# Shaping a nanobody against catabolite repression HPr

How can a few protein loops cover a surface that is partly oily and partly polar? The site considered here, on catabolite repression HPr from Eubacteriales, spans helices, strands and loops. A binder must fit against its hydrocarbon side chains while replacing the hydrogen bonds to water that its polar groups give up. All structures and binding effects described here are computed, not measured.

Target sequence: MISREMEIKIPSGLDPSTIALFIQIASQYDSSVYVEVKNKKVNAKSIMGMMTLGVPAGGKINVIAKGDDETKAIEHIGKYLNNDLAH

Starting nanobody (VHH): QVQLQESGGGLVQAGGSLRLSCAASRSLDDFVLVNWYRQPPGMQRELVATIIVFGVINYADSVKGRFTISRDRARNTVYLQMNSLKPEDTGVYYCNARLDTPDPDAKNKYWGQGTQVTVSS

A model of the two together, with the target as the first chain:
């Protein structure tokens, strides 16, 4: 199990489009993935859960992955939230 | 409970086209995403295309510009239009769908049985 704090460097923060791509990335991995903000912990593969978060650009979240591919999941999500995908 | 049924596979010459269908037993609006995967002979299953909530679409680099994923909500069906087919596209094509659930451990991932696509040179 890996837990990592990440800053949202995507300019729009966690808006609906950003959440959709987050879910797609998380869903590529068999590991369970959670996003935790303060005392909220939601399934990163769930639109219902992820839409409750509303984290702006510059906000911080804790991403938790548990499974055989947990390291790959955390690294991919980290690059996405760091706005490092597709230049 | 979800049932997914693929159809539209077959034998086609290189450069040809096929349209695959994935018929779902329930509303497409219940899914977070629907994927097309393929398994080439003797190789691992690989992701080909995804249609996600809010109409977001993603493709594998190897099929961009040749394949188009789409959906028909009235028929509860997702399509994969495959153009400019190459022998390397040969394999069993599977659709896969994920229901939305707050519990990551709940069964929410469903697979079809697959449809064979063979592209001859």
């Amino acid at each position: 199990m890996i837990s990592r704090e990440m800053e949202i460097k995507i300019p729009s923060g966690l808006d609906p489009s950003t959440i959709a791509l987050f879910i797609q990335i998380a869903s590529q991995y068999d590991s369970s993935v959670y996003v935790e903000v303060k005392n909220k912990k939601v399934n990163a593969k769930s639109i219902m859960g992820m839409m409750t978060l509303g984290v702006p650009a510059g906000g911080k979240i804790n991403v938790i992955a548990k499974g055989d591919d947990e390291t790959k999941a955390i690294e991919h999500i980290g690059k996405y939230l760091n706005n490092d995908l597709a230049h | 409970q979800v049932q997914l049924q693929e159809s539209g596979g077959g034998l086609v010459q290189a450069g040809g086209s096929l349209r695959l269908s994935c018929a779902a037993s329930r509303s497409l609006d219940d899914f977070v995403l629907v994927n097309w995967y393929r398994q080439p002979p003797g190789m691992q299953r690989e992701l080909v295309a995804t249609i996600i909530v809010f109409g977001v679409i993603n493709y594998a680099d190897s099929v961009k510009g040749r394949f188009t994923i789409s959906r028909d909500r009235a028929r509860n069906t997702v399509y994969l239009q495959m153009n400019s087919l190459k022998p390397e596209d040969t394999g069993v094509y599977y659709c896969n769908a994920r229901l939305d659930t707050p519990d990551p451990d709940a069964k929410n991932k469903y697979w079809g049985q697959g449809t064979q696509v063979t592209v001859s040179s």

Residues are numbered sequentially along each chain, not by an antibody scheme. Substitutions are always in the binder, and each variant is made from and compared with the parent, the best design so far.

## 1. D100E

Binder Asp100 lies in CDR3. The starting design has no reliable modelled placement on the target, so its contacts are unknown. Is predicted binding lost with D100E?

No, it is gained, by a large margin. Glu100 lies against target Ser46, Ile47 and Met48, hydrogen-bonding to Ser46 and to the backbone of the other two. Its carboxylate probably caps the exposed NH groups at the start of a helix. D100E is carried forward.

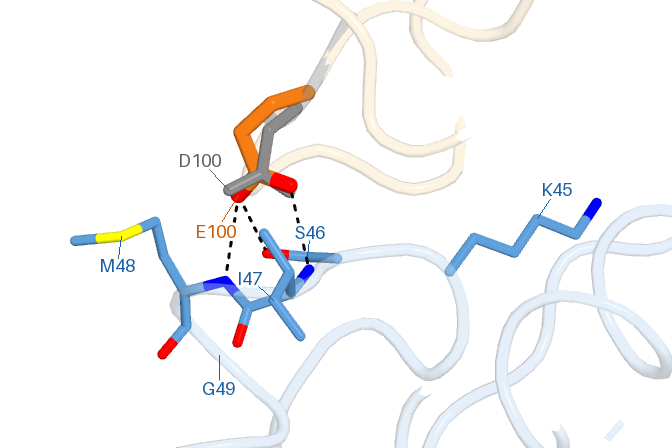
D100E beside target Ser46, Ile47 and Met48, with the old side chain gray, the new one orange and target residues blue. Each close-up shows one of several predicted models, with close polar atoms joined by dashes; the text counts only contacts that most of the models share.

## 2. P104A

Binder Pro104, in CDR3, rests on target strand residues Ser32, Tyr34 and Asn43. Does P104A compromise predicted recognition of the target?

No, modelled recognition improves. Ala104 still touches Tyr34 and Asn43, and its backbone hydrogen-bonds to Ser32. Removing the proline ring frees a backbone NH and relaxes the loop, which may help it settle against the strands. P104A joins the parent.

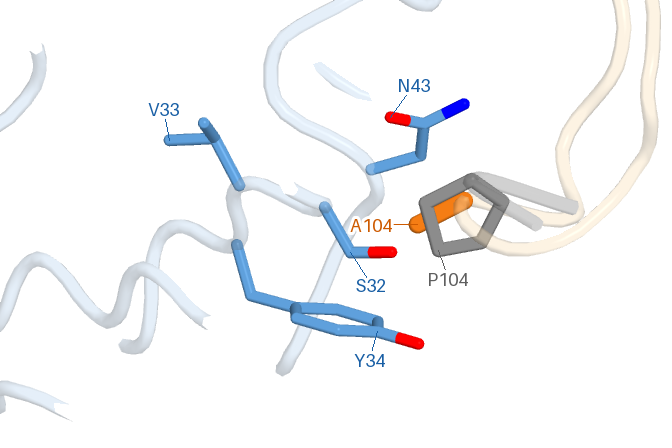
P104A with target Ser32, Tyr34 and Asn43.

## 3. V53I and T101S

Binder Val53, in CDR2, touches target Ile47, while the backbone of Thr101, in CDR3, hydrogen-bonds to target Asn43. Do V53I and T101S together bring about stronger predicted binding?

No; computed binding roughly matches the parent's. Both contacts survive, although binder Arg98 leaves target Ser27. The pair is tolerated but not kept, and its separate effects are unknown.

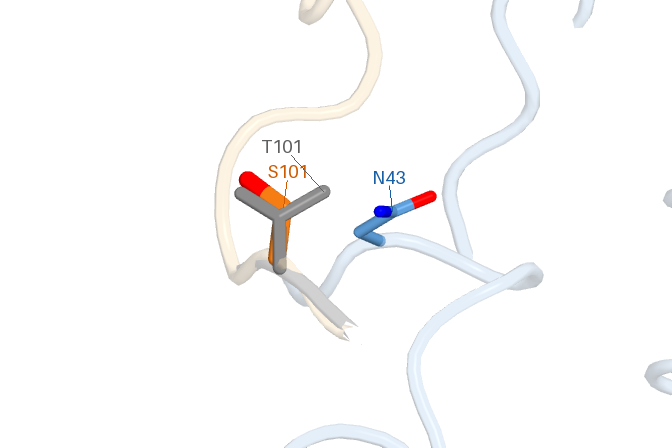
T101S with target Asn43.

## 4. T50M

Binder Thr50, in CDR2, sits against Gln24 on a target helix. True or false: T50M strengthens predicted binding.

False; modelled binding gets weaker. Met50 still meets Gln24, but binder Leu33 loses its contact there as Asn58 gains one. The longer side chain may crowd the binder residues around this glutamine. Thr50 stays.

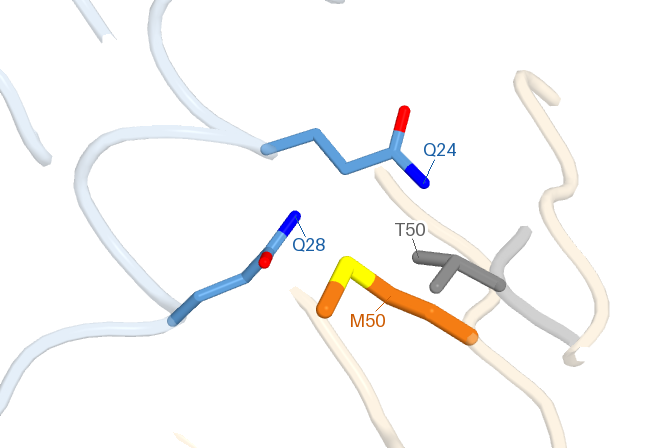
T50M with target Gln24 and Gln28.

## 5. A104N

Binder Ala104 touches target Tyr34 and Asn43 and bonds through its backbone to Ser32. Would the A104N variant be predicted to bind less well than the parent?

Yes, weaker binding is predicted. Asn104 hydrogen-bonds to target Asn43 and the Val33 backbone, but the bond to Ser32 goes. So do the bonds from binder Thr101 to Asn43 and from Arg98 to target Ser27. The new polar contacts seem to come at the expense of the loop's fit, and Ala104 remains.

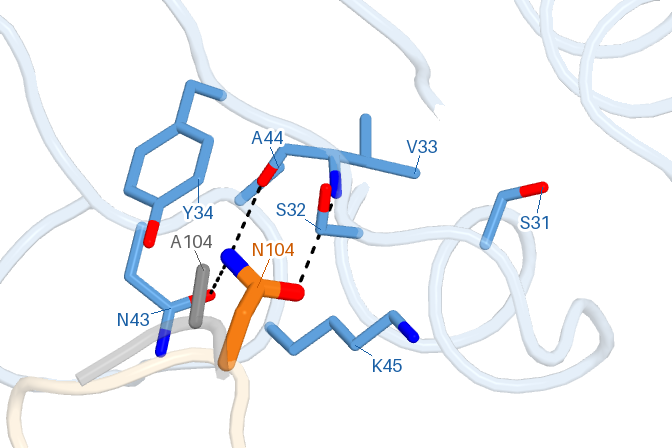
A104N with target Ser32, Val33, Tyr34 and Asn43.

## 6. R98K

Binder Arg98, in CDR3, rests on target Ser27 and hydrogen-bonds to its backbone, close to the similarly charged target Lys45. Is predicted binding lost with R98K?

Yes, computed binding declines sharply. Lys98 keeps the hydrogen bond but no longer lies snugly against Ser27. Arginine's broad, flat end may fit better, though so small a contact change hardly explains so large a loss. The parent stands.

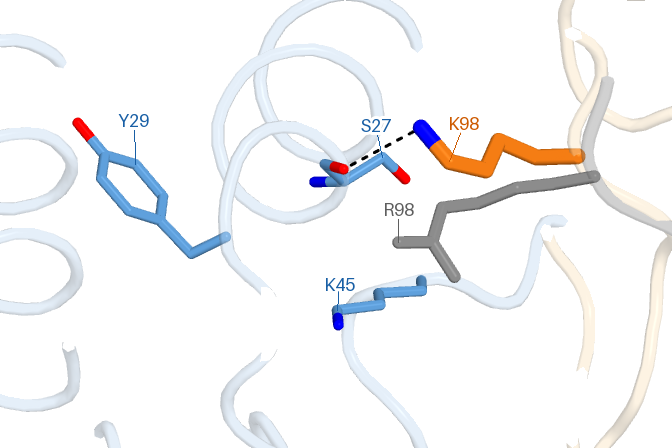
R98K with target Ser27 and Lys45.

## 7. V32P

Binder Val32, in CDR1, only grazes target Ile23, Lys45 and Ile47. Does V32P compromise predicted recognition?

No, modelled recognition is essentially unaffected. Pro32 settles against Ile47, and neighboring binder Leu33 reaches Ile23. Either small nonpolar side chain seems adequate at this edge of the interface. Val32 is retained.

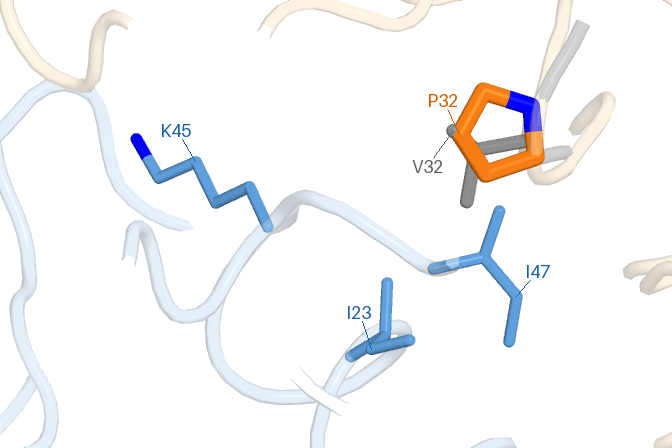
V32P with target Ile23, Lys45 and Ile47.

## 8. A104R

Binder Ala104 has its methyl group by target Tyr34 and Asn43 and its backbone bonded to Ser32. Does A104R bring about stronger predicted binding than the parent's?

No, computed binding weakens greatly. Arg104 merely brushes Tyr34 and Asn43. Its backbone bond is gone, as are those from binder Thr101 to Asn43 and Asp105 to Ser32. The long side chain probably lifts CDR3 away from the strands, and it is not kept.

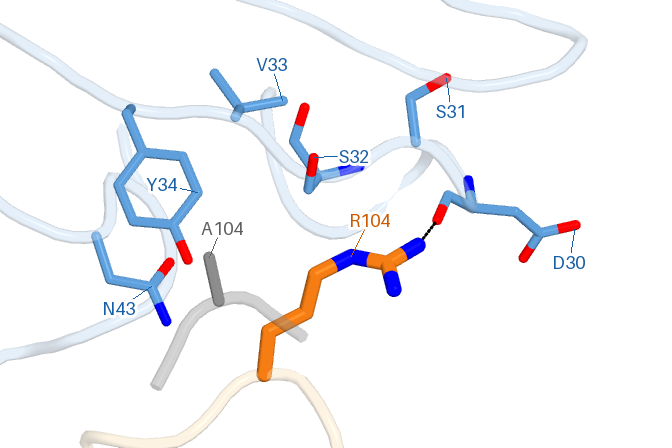
A104R with target Ser32, Tyr34 and Asn43.

## 9. I52V

Binder Ile52, in CDR2, contacts target helix residues Ala20 and Gln24. True or false: I52V strengthens predicted binding.

True, modelled binding improves. Val52, one carbon smaller, keeps Ala20 and gives up Gln24. A shorter hydrophobic side chain may let CDR2 sit more comfortably on the helix, but the contacts alone do not show why. I52V is carried forward.

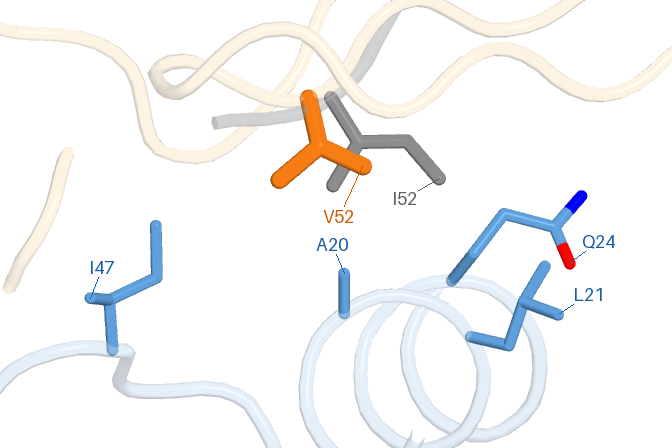
I52V with target Ala20, Leu21 and Gln24.

## 10. R98E

Binder Arg98 bonds to the target Ser27 backbone and touches both Ser27 and the positive Lys45. Would the R98E variant be expected to bind less well than the parent?

Yes, weaker binding is expected. Glu98 touches Ser27 without the hydrogen bond and forms no salt bridge to Lys45. Binder Lys109 now bonds to the target backbone at Ser27 and Tyr29, itself approaching Lys45, and binder Val53 leaves target Ile47. These shifts may outweigh any relief from repulsion. Arg98 stays.

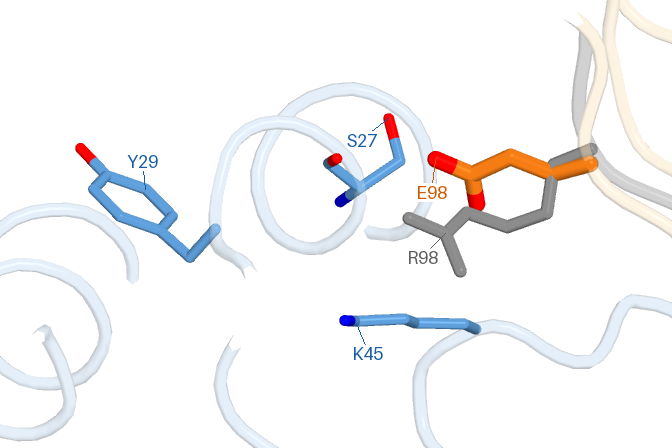
R98E with target Ser27, Tyr29 and Lys45.

## 11. A104S

Binder Ala104 still contacts target Tyr34 and Asn43, with a backbone bond to Ser32. Is predicted binding lost with A104S?

Yes, computed binding declines. Ser104 hydrogen-bonds to target Val33, Tyr34 and Asn43, but neither it nor binder Asp105 now bonds to Ser32. As with asparagine, a polar side chain appears to pull the loop into a less favorable arrangement. Alanine is retained.

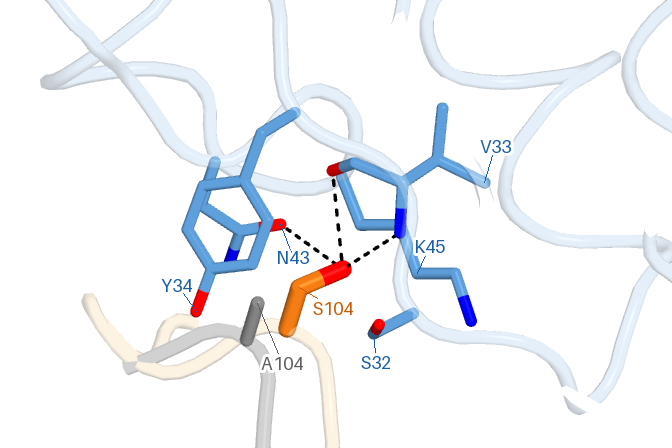
A104S with target Ser32, Val33, Tyr34 and Asn43.

## 12. E100D

Binder Glu100 hydrogen-bonds to target Ser46 and the backbone of Ile47 and Met48. Does E100D compromise predicted recognition?

Yes, modelled recognition is severely compromised. Asp100 makes the same hydrogen bonds, so these cannot explain the loss. Elsewhere, binder Ala104 loses its bond to target Ser32, and binder Val32 shifts from target Ile47 to Ile23. Reaching the same partners with a shorter side chain may strain the loop. Glu100 remains.

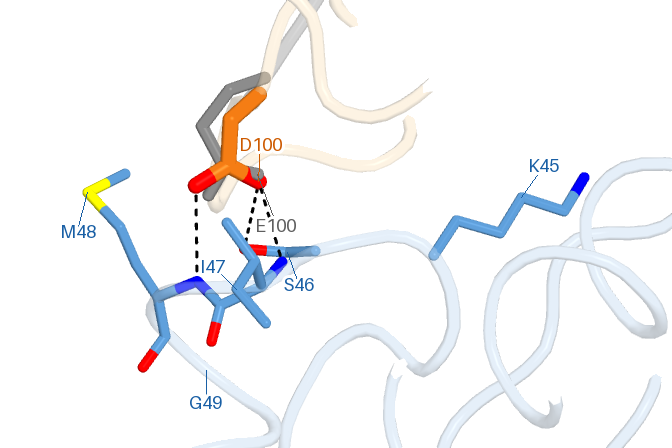
E100D with target Ser46, Ile47 and Met48.

## 13. T101V

Binder Thr101 hydrogen-bonds to target Asn43 through its backbone. Does T101V bring about stronger predicted binding?

No, computed binding weakens. Val101 keeps that bond, while binder Arg98 loses contact with target Lys45. Valine resembles threonine in shape but lacks its hydroxyl, which may suit solvent exposure or support the loop. The contacts do not settle this, and the parent stands.

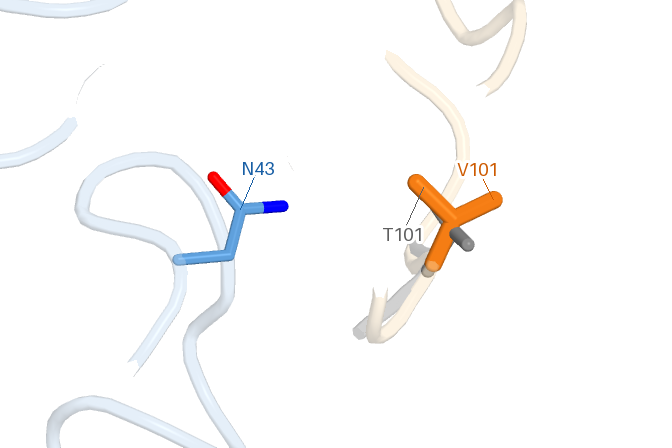
T101V with target Asn43.

## 14. F54Y and V56T

In CDR2, binder Phe54 covers target Pro16, Ala20 and Ile47, and Val56 touches Ala20. True or false: F54Y with V56T strengthens predicted binding.

False; modelled binding is essentially unchanged. Tyr54 lies on target Ile47 and Met51, and Thr56 stays on Ala20. Both keep a similar shape while adding a hydroxyl, yet neither gains a hydrogen bond to the target. The pair is not kept.

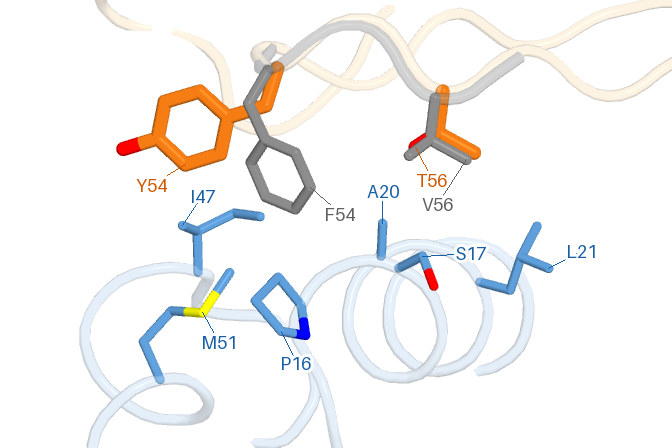
F54Y and V56T with target Pro16, Ala20, Ile47 and Met51.

## 15. T50A and T101S

In the current parent, binder Thr50 touches and hydrogen-bonds to target Gln24, and the Thr101 backbone bonds to target Asn43. Would a variant with T50A and T101S be predicted to bind less well?

No; better binding is predicted. Ala50 still touches Gln24, binder Asn35 now hydrogen-bonds to it, and Val52 moves against it. Ser101 keeps the bond to Asn43. Extra room around Gln24 could be the reason, consistent with methionine faring worse at position 50, but no variant isolates either substitution. Both are carried forward.

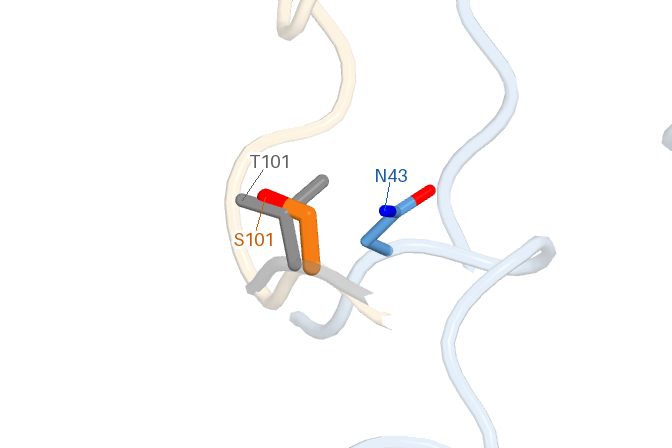
T101S with target Asn43.

## 16. R98E

In this new parent, binder Arg98 hydrogen-bonds to target Ser27 and lies against Lys45. Is predicted binding lost with R98E here?

No, it is preserved. Glu98 keeps both contacts. Binder Ala104 regains a backbone bond to target Ser32, while binder Lys109 loses its salt bridge to target Asp30. The contrast with variant 10 suggests that fit against Ser27 matters more than charge and depends on the surrounding residues. With no gain, Arg98 stays.

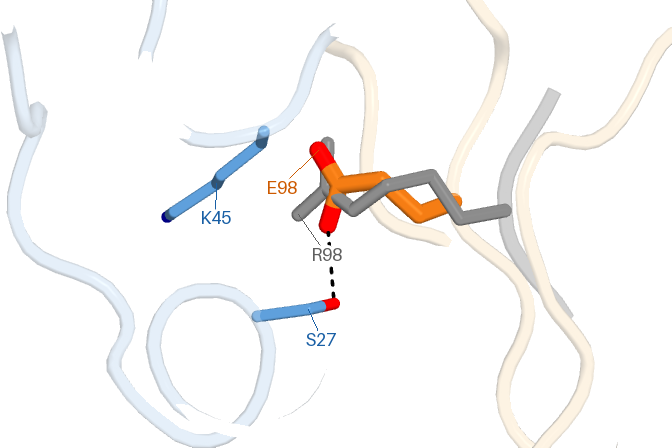
R98E with target Ser27 and Lys45.

## 17. E100I

Binder Glu100 lies along target Ser46, Ile47 and Met48, hydrogen-bonding to each. Does E100I compromise predicted recognition?

Yes, modelled recognition is severely compromised. Ile100 touches only Ile47 and cannot supply those hydrogen bonds. Binder Ser101 also loses its bond to target Asn43, and Ala104 leaves target Tyr34. Despite the oily neighbors, this spot seems to need a partner for the target's backbone. Glu100 is retained.

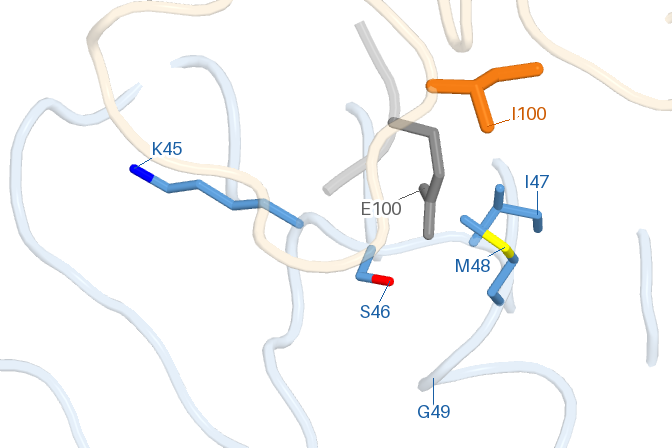
E100I with target Ser46, Ile47 and Met48.

## The resulting design

The best design is variant 15, carrying T50A, I52V, D100E, T101S and P104A. It is predicted to bind far better than the start, and its interface is modelled with confidence.

Final sequence: QVQLQESGGGLVQAGGSLRLSCAASRSLDDFVLVNWYRQPPGMQRELVAAIVVFGVINYADSVKGRFTISRDRARNTVYLQMNSLKPEDTGVYYCNARLESPDADAKNKYWGQGTQVTVSS

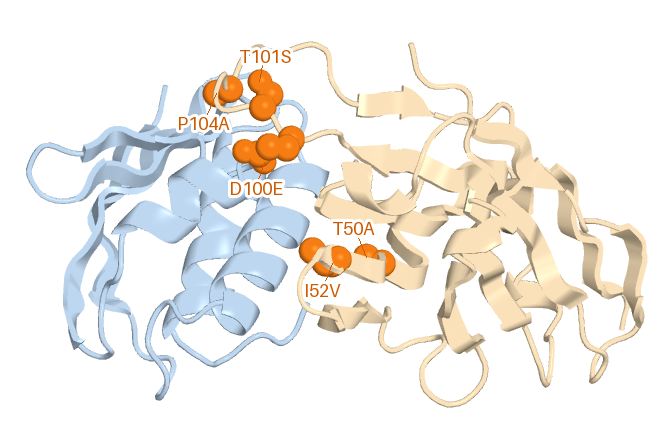
The final complex, with the target pale blue, the binder pale orange and side chains that differ from the start as orange spheres.

## What this target wants from a binder

Above all, the predictions favor glutamate at binder position 100, bonded to target Ser46 and the Ile47 and Met48 backbone. Both reach and polarity appear to matter, since aspartate and isoleucine fare far worse.

Along the target strands, they favor alanine at binder position 104, against Tyr34 and Asn43. Position 101 bonds to Asn43 through its backbone and does well with serine or threonine. Binder Asp105 and Lys109 pair with target Ser32 and Asp30. At binder position 98, beside target Ser27 and Lys45, arginine is the most dependable choice, with glutamate matching it in only one parent.

On the helices, the favored design puts compact Ala50 and Val52 against target Gln24, with binder Leu33 alongside and Asn35 and Asn58 supplying hydrogen bonds. Binder Val53, Phe54 and Val56 cover the largely nonpolar surface formed by target Pro16, Ala20, Ile47 and Met51, and they tolerate the conservative combinations tried.

The predictions disfavor methionine at binder position 50, lysine at 98, valine at 101, and proline or polar side chains at 104, especially arginine. They also caution against adding hydrogen bonds at one position without checking what its neighbors lose.